# Side-chain changes in a minibinder against Spore-associated protein A

The surface covered by the binder on Spore-associated protein A, from Actinoplanes, consisted mostly of strands, with adjoining loops. It presented a mixture of aromatic, small, polar and charged residues to a 64-residue helical minibinder. Every structure and every shift in binding described here was a computed prediction for the variant in question, not a measurement.

Target sequence: MAAAAAIATVVVDVAPASAGAYGCAGVAVDSDTITRGGRTLGWLTFYWDSASGDNCAVMVKNGDVLPGRVPMQVAIHQAEAPYRTVQDPGNYTWYAGPVKVDGRNKCVWANGHIDGVGGVIDDHCG

Starting binder: MTPKEKIKAYFEKAKKSKNPKKVLKKLKRVIFNYLFEVALNMYDEERDELYHLWYKTYKEFKKR

Co-folded model of the target and the binder:
């Protein structure tokens, strides 16, 4: 690999470095940018990892706008039976999550909030 | 009022709105803060049902 067997793993599917830093594996396939008054508070990002078959979500805080510890939550849900939900509510400095559920042959969606403002990821089926 | 009834009430209020995009943004914020507070005190199955009711309602509203 050109210094870069990692380059051969193909950057095409990798979300911003936040995926590795926040415990979600795979490829970022959707996001919801959480705003208030024209300012970005954070990002709710949704991943698919073909190796594990998991969907994963994380809520990342924009520390430039929201310094310190603030109320944050991320949750991930199977949209069909068995309707499993995993959530991570708390007061965080950096991020909430990761949260994961089996997404193989299932529709999965996610939601969250940061500093009182909510976000949602519409279901992804796969 | 039960959490399920409260979700339904928010949806009915939103259906009467003249500005659906603004209502969707408000609905996200209001409902999520409410669900966050309530879900912390629920058994897993009850919480999962509540989130799925909300999501189904949101999806139906979003189609409008």
């Amino acid at each position: 690999m050109a210094a870069a067997a990692a380059i051969a793993t193909v950057v095409v599917d990798v979300a911003p470095a936040s995926a590795g830093a926040y415990g979600c594996a795979g490829v970022a396939v959707d996001s919801d940018t959480i705003t208030r008054g024209g300012r970005t508070l954070g990002w709710l990002t949704f991943y698919w990892d073909s190796a594990s078959g998991d969907n994963c979500a994380v809520m990342v805080k924009n520390g430039d706008v929201l310094p310190g510890r603030v109320p944050m939550q991320v949750a991930i849900h199977q949209a069909e039976a068995p309707y499993r939900t995993v959530q991570d509510p708390g007061n965080y400095t950096w991020y909430a999550g990761p949260v994961k559920v089996d997404g193989r042959n299932k529709c999965v969606w996610a939601n969250g909030h940061i500093d009182g403002v909510g976000g949602v990821i519409d279901d992804h089926c796969g | 009022m039960t959490p399920k009834e409260k979700i339904k009430a928010y949806f009915e209020k939103a259906k009467k709105s003249k500005n659906p995009k603004k209502v969707l943004k408000k609905l996200k914020r209001v409902i999520f803060n409410y669900l966050f507070e309530v879900a912390l005190n629920m058994y897993d199955e009850e919480r999962d049902e509540l989130y799925h009711l909300w999501y189904k309602t949101y999806k139906e509203f979003k189609k409008r």

Each design was made from the best one so far, called the baseline, and compared with it. The starting binder, which served as the first baseline, could not be placed on the target with confidence.

## 1. Positions 48 and 55

This design changed D to N at position 48 and Y to W at position 55, both in binder helix 3. Neither original residue had a known target partner. With these changes, the predicted complex was weaker. Its placement stayed uncertain, so the effects of removing a charge and enlarging a ring could not be traced.

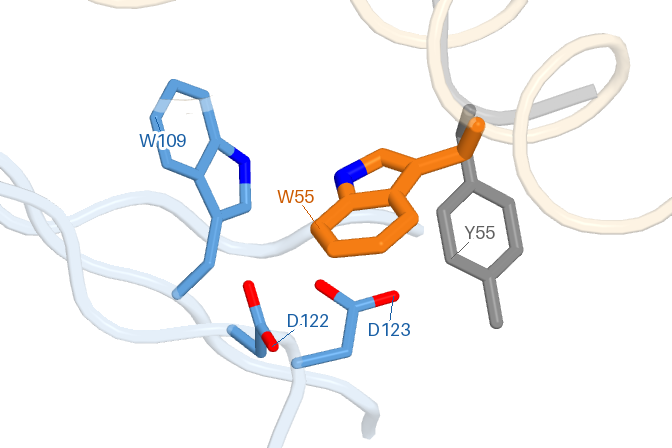
Y to W at position 55 near target W109, D122 and D123, with the old binder laid onto the new pose (old side chain gray, new orange, target residues blue). These views use one predicted model apiece and draw its polar contacts as dashes; the text follows the consensus of the predictions, so the two can differ.

## 2. Positions 29 and 47

Two arginines without defined contacts were replaced: R to V at position 29 in helix 2, and R to P at position 47 in helix 3. The variant was predicted to perform worse than the baseline. No reliable pose emerged, although proline, which lacks a backbone NH, may have disturbed its helix.

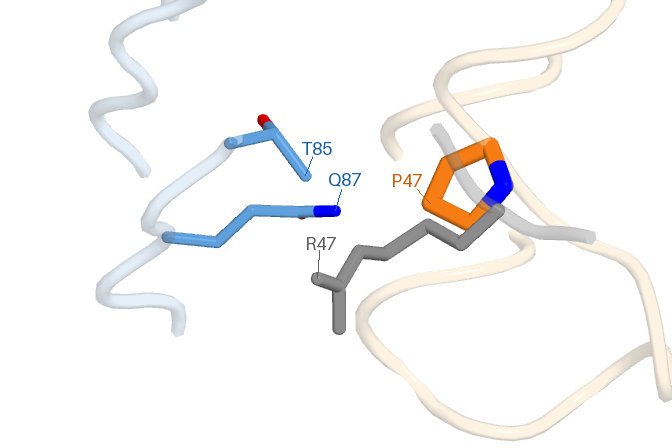
R to P at position 47, with target T85 and Q87.

## 3. Positions 28 and 47

The changes were K to E at position 28 in helix 2 and R to I at position 47, neither at a site with established contacts. Predicted binding was worse than the baseline's. The binder became less positive, but its position was too uncertain to link this to the loss.

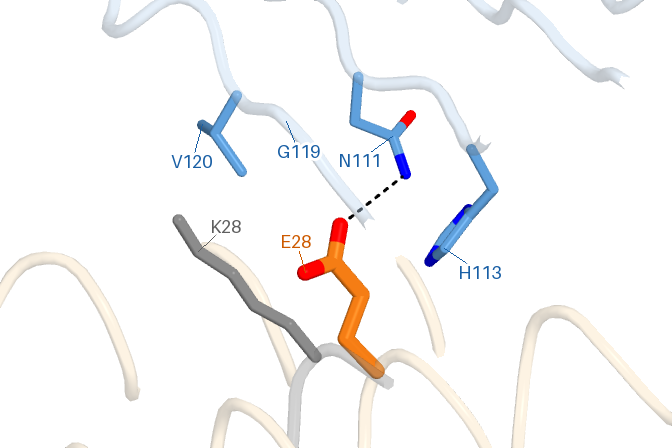
K to E at position 28 near target N111, H113, G119 and V120, with the old binder overlaid on the new pose.

## 4. Positions 29 and 32

Helix 2 received R to V at position 29 and F to E at position 32, where the old partners were unknown. The modelled complex became weaker. An aromatic ring had given way to a charge, but no dependable contacts showed whether that mattered.

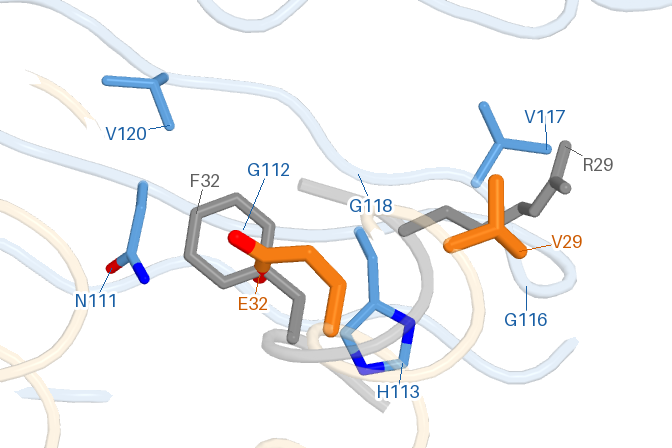
F to E at position 32 and R to V at position 29, with target N111, H113, V117 and V120.

## 5. Positions 47 and 55

This design combined R to K at position 47 with Y to L at position 55, both lacking assigned contacts. Against the target, it was predicted to fare worse than the baseline. The first change kept a charge and the second removed a ring and hydroxyl, but the pose remained unresolved.

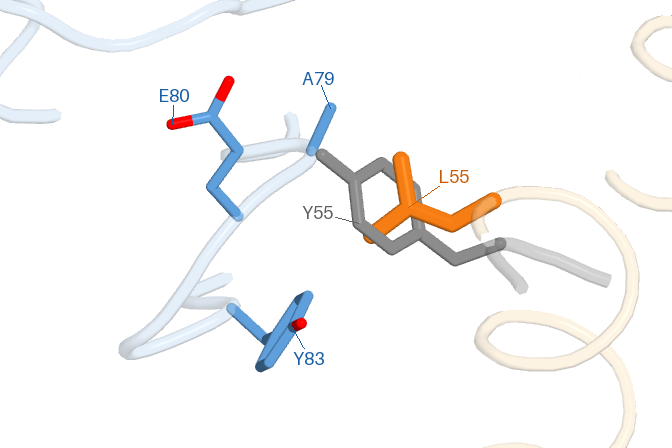
Y to L at position 55 near target A79, E80 and Y83, with the old binder overlaid on the new pose.

## 6. Positions 39 and 51

The changes were A to T at position 39 in helix 2 and Y to Q at position 51 in helix 3. Neither old residue had an identifiable partner. Computed binding fell below the baseline's. The binder still had no trustworthy placement, and neither change could be blamed individually.

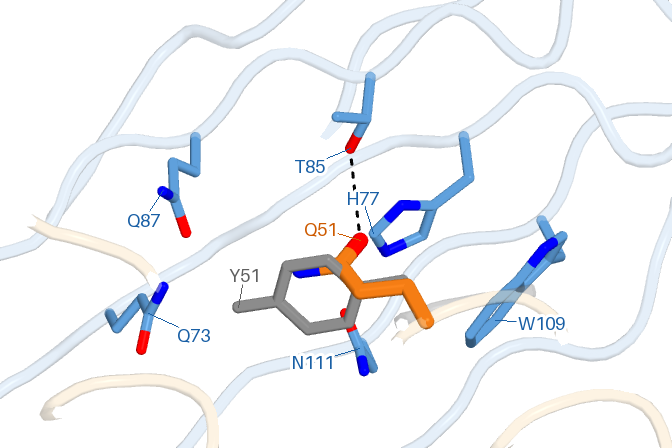
Y to Q at position 51, with target Q73, H77, Q87 and W109.

## 7. Position 28

The only change was K to N at position 28, whose lysine had no defined contact. The predicted complex was about as tight as before, and the baseline was retained. With the pose still in doubt, losing this charge appeared to matter little.

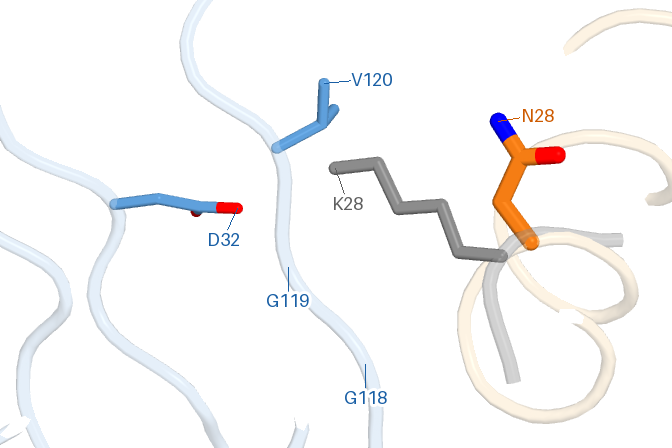
K to N at position 28, with target D32, G118, G119 and V120.

## 8. Position 55

This design changed Y to Q at position 55, where the tyrosine's partners were undetermined. It was predicted to perform worse than the baseline and gave no reliable pose. Because the change stood alone, it suggested that a flexible amide could not stand in for the phenol ring.

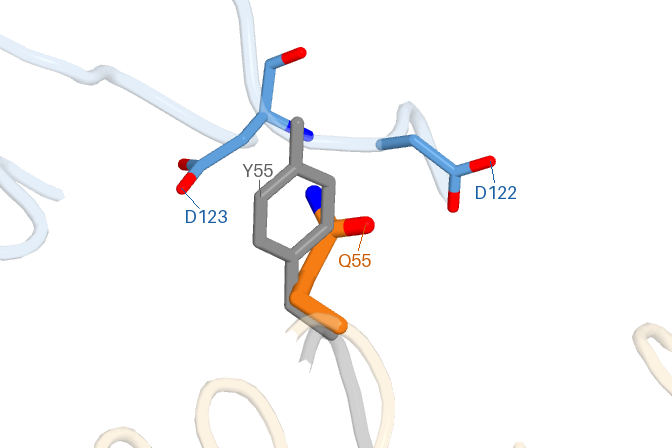
Y to Q at position 55 near target D122 and D123, with the old binder overlaid on the new pose.

## 9. Positions 32 and 48

The changes were F to L at position 32 and D to P at position 48, both without known contacts. Expected binding was poorer than the baseline's. A smaller hydrophobic group or a helical proline could have been responsible, but the uncertain pose did not distinguish them.

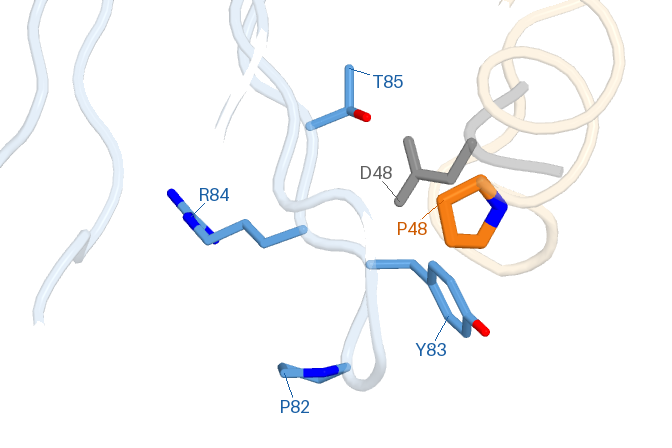
D to P at position 48, with target P82, Y83, R84 and T85.

## 10. Positions 36 and 58

Two aromatic residues with no assigned partners were replaced: F to L at position 36 in helix 2, and Y to M at position 58 in helix 3. The predicted complex was weaker. Both replacements were hydrophobic but lacked a flat ring, and no dependable contacts explained the result.

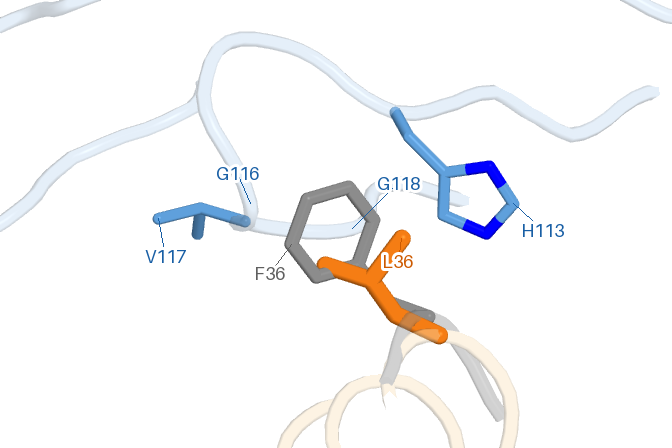
F to L at position 36 near target H113, G116, V117 and G118, with the old binder overlaid on the new pose.

## 11. Positions 33 and 39

Helix 2 received N to A at position 33 and A to T at position 39, neither at a site with defined contacts. The variant was predicted to perform far better and became the baseline.

The binder now had a well-defined pose. Its A33 rested against target H113, and its T39 hydrogen-bonded to target Q87. Alanine favors helices and may have allowed a closer approach, while threonine supplied a hydroxyl. Neither change was isolated, and T39 had also appeared in the unsuccessful design 6.

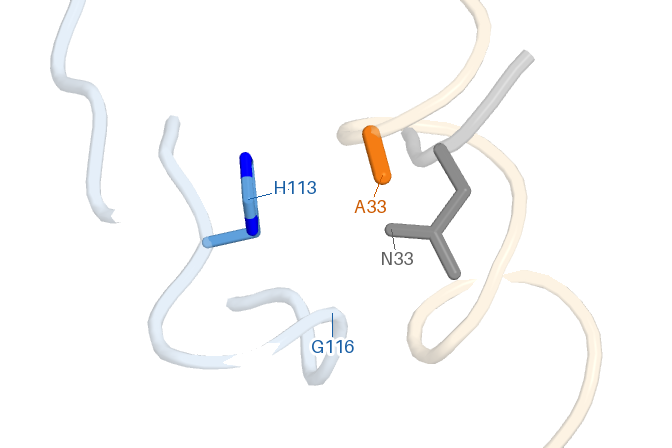
N to A at position 33, with target H113 and G116.

## 12. Positions 51 and 55

The changes were Y to H at position 51 and Y to W at position 55. Binder Y51 had lain against target H77, T85 and W109 and hydrogen-bonded to Q87. Binder Y55 had touched target W109 and D123, hydrogen-bonding to the latter's side chain and backbone.

Predicted binding was far worse than the baseline's, and the defined pose was lost. Both replacements were aromatic, suggesting that at least one site depended on tyrosine's particular shape or hydroxyl.

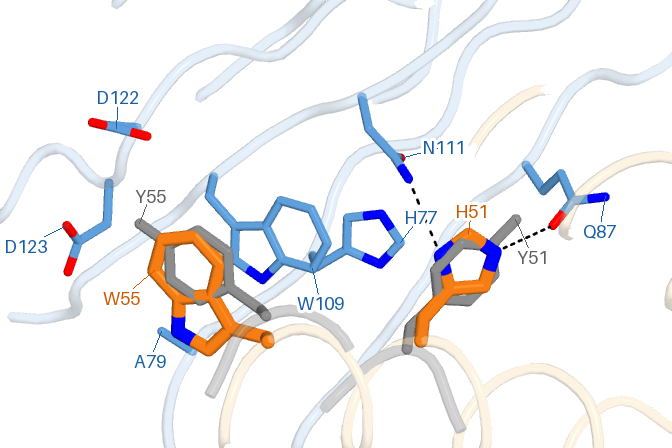
Y to H at position 51 and Y to W at position 55, with target H77, Q87, W109 and D123.

## 13. Position 54

This design changed W to F at position 54 in helix 3, where the tryptophan had contacted target W109 and V120. The modelled complex was tighter, and the change was carried forward.

Binder F54 touched only target W109. Elsewhere, binder D48 gained a hydrogen bond to the backbone of target T85, and binder F32 lost contact with target G112. The smaller ring may have let helix 3 settle more comfortably.

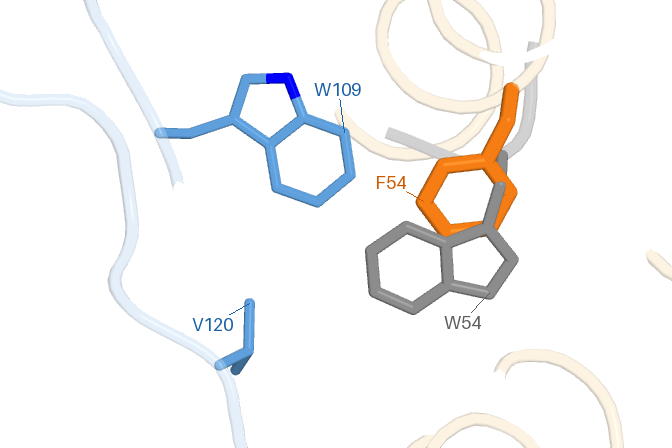
W to F at position 54, with target W109 and V120.

## 14. Position 32

The single change was F to S at position 32, whose ring had covered target N111, G119 and V120. The variant was predicted to perform far worse than the baseline.

Binder S32 hydrogen-bonded to target N111 and the backbone of G112, while binder D48 switched from the backbone of target T85 to its side chain. The new bonds apparently could not replace a broad ring lying over glycine and valine.

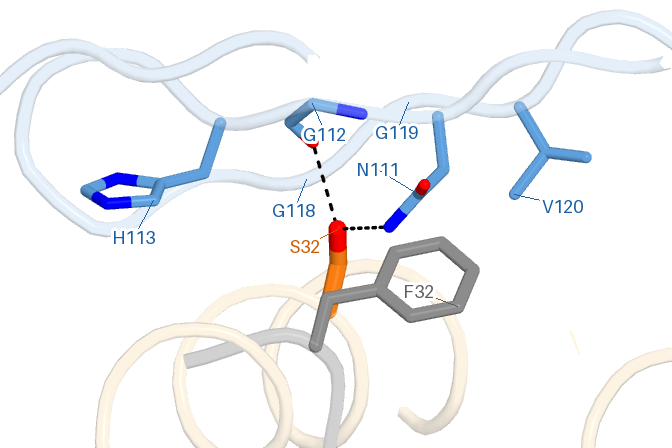
F to S at position 32, with target N111, G112, G119 and V120.

## 15. Positions 32 and 36

This design paired F to S at position 32 with F to H at position 36. Binder F32 had covered target N111, G119 and V120, and binder F36 had touched target Q73, V74, A75, Q87, G112 and H113. Computed binding was far worse than the baseline's.

Binder S32 bonded as in design 14 and touched target G118. Binder H36 contacted target Q73 and H113, hydrogen-bonding to the latter. Bonds from binder T39 to target Q87 and binder D48 to target T85 disappeared. Serine alone had caused a large drop, so the result said little about histidine.

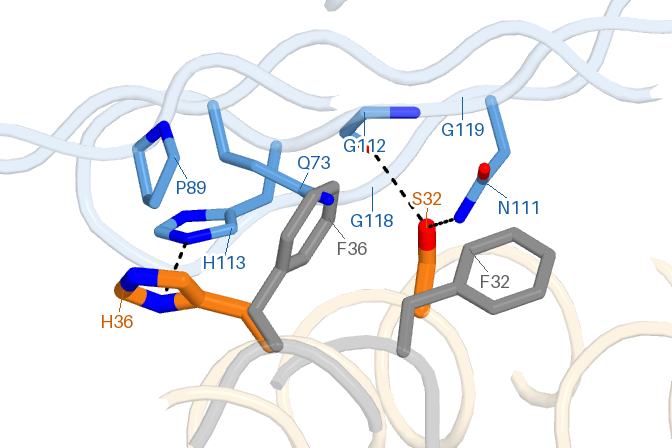
F to H at position 36 and F to S at position 32, with target Q73, N111, G112 and H113.

## 16. Positions 20 and 32

The changes, both in helix 2, were P to K at position 20 and F to S at position 32. The proline had no lasting target contact, whereas the phenylalanine had covered target N111, G119 and V120. The predicted complex was weaker.

Binder K20 made no consistent contact, and S32 hydrogen-bonded to target N111. Helix 3 contacts shifted: binder Y51 left target W109 and touched A75, and binder H52 bonded to target H77. The missing ring was again the likely cause, but the contacts did not explain why the loss was milder than with serine alone.

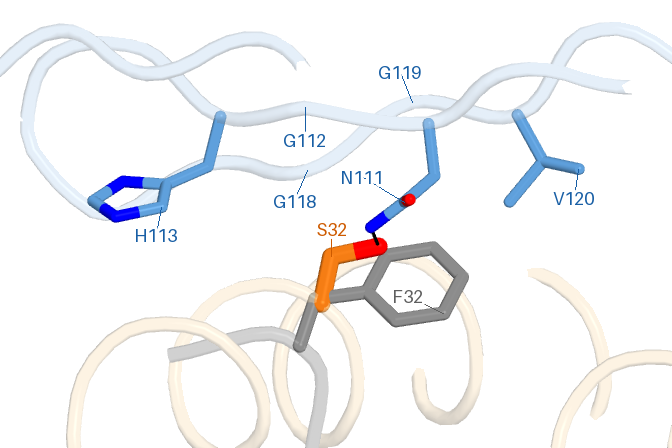
F to S at position 32, with target N111, G118, G119 and V120.

## 17. Positions 29 and 51

The changes were R to Q at position 29 and Y to Q at position 51. The backbone of binder R29 had hydrogen-bonded to target H113, while binder Y51 had spanned target H77, T85, Q87 and W109. The variant was predicted to fare far worse than the baseline.

Binder Q29 touched target V117 and bonded to the backbones of T35 and G118. Binder Q51 reached only target H77, forming a hydrogen bond. Binder T39 and R47 lost their bonds to target Q87 and T85, respectively. Removing the tyrosine plausibly loosened this region, although that change was not isolated.

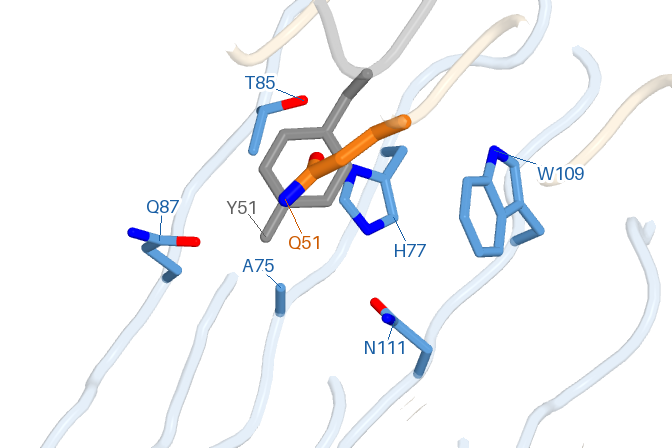
Y to Q at position 51, with target H77, T85, Q87 and W109.

## 18. Positions 23 and 36

Helix 2 received V to A at position 23 and F to H at position 36. The valine had no persistent target contact, while the phenylalanine had touched target Q73, V74, A75, Q87, G112 and H113. Predicted binding was better, and this design became the baseline.

Binder A23 likewise made no lasting contact. Binder H36 lay against target Q73, P89 and H113 and hydrogen-bonded to H113. Binder R29 gained bonds to the backbones of target T35 and G118, and binder A33 reached target G116, while binder D48 lost its bond to target T85. A polar ring may have suited the neighboring glutamine and histidine, though an indirect contribution from A23 remained possible.

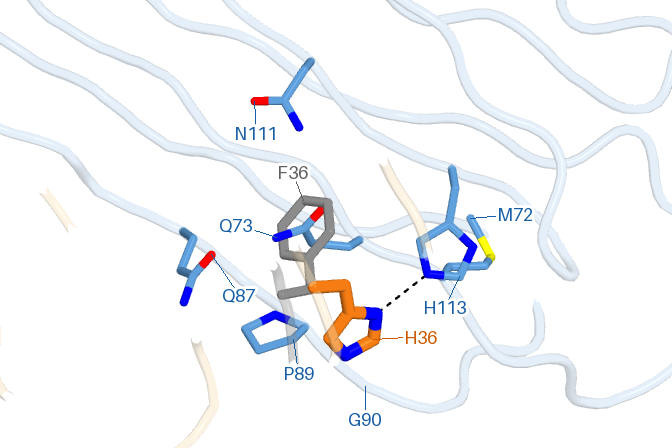
F to H at position 36, with target Q73, P89 and H113.

## 19. Positions 32 and 33

The changes were F to D at position 32 and A to S at position 33. Binder F32 had covered target N111, G118, G119 and V120, and binder A33 had met target H113 and G116. The modelled complex was far weaker, and the binder could no longer be placed reliably. Putting a charge on this largely nonpolar patch was probably costly, although the serine may also have contributed.

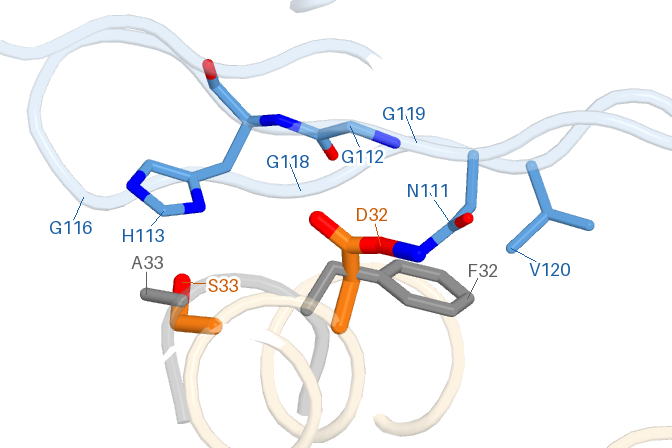
F to D at position 32 and A to S at position 33, with target N111, H113, G116 and V120.

## The best design and the target's preferences

Design 18 was the best overall, with a confidently modelled interface and far better predicted binding than the start. It carried V to A at position 23, N to A at position 33, F to H at position 36, A to T at position 39 and W to F at position 54.

Final binder: MTPKEKIKAYFEKAKKSKNPKKALKKLKRVIFAYLHEVTLNMYDEERDELYHLFYKTYKEFKKR

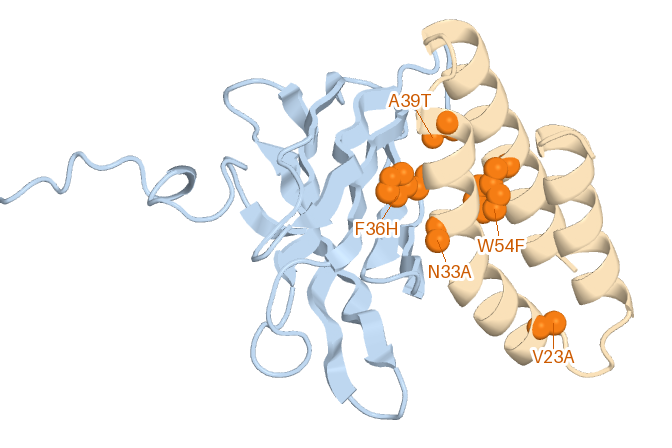
The final complex, with the target pale blue, the binder pale orange and side chains that differ from the start as orange spheres.

On helix 2, the predictions favored phenylalanine at binder position 32, covering target N111 and the stretch from G118 to V120. They also favored a small A33 and a polar H36 ring beside target H113, and the T39 hydroxyl at target Q87, though each of these three arrived with a second change.

On helix 3, they favored tyrosines at binder positions 51 and 55. Both leaned on target W109, with Y51 hydrogen-bonding to target Q73 and Q87, and Y55 to target D123. Phenylalanine was preferred to tryptophan at position 54. Binder Y58 bonded to target D122, and binder K59 and K62 formed salt bridges with target D123 and D122, respectively, although these lysines were never varied.

The predictions argued against small polar or acidic residues at binder position 32 and against replacing Y51 or Y55. Overall, they favored well-fitted aromatic rings supported by hydrogen bonds, and disfavored giving up those rings for hydrogen bonds alone.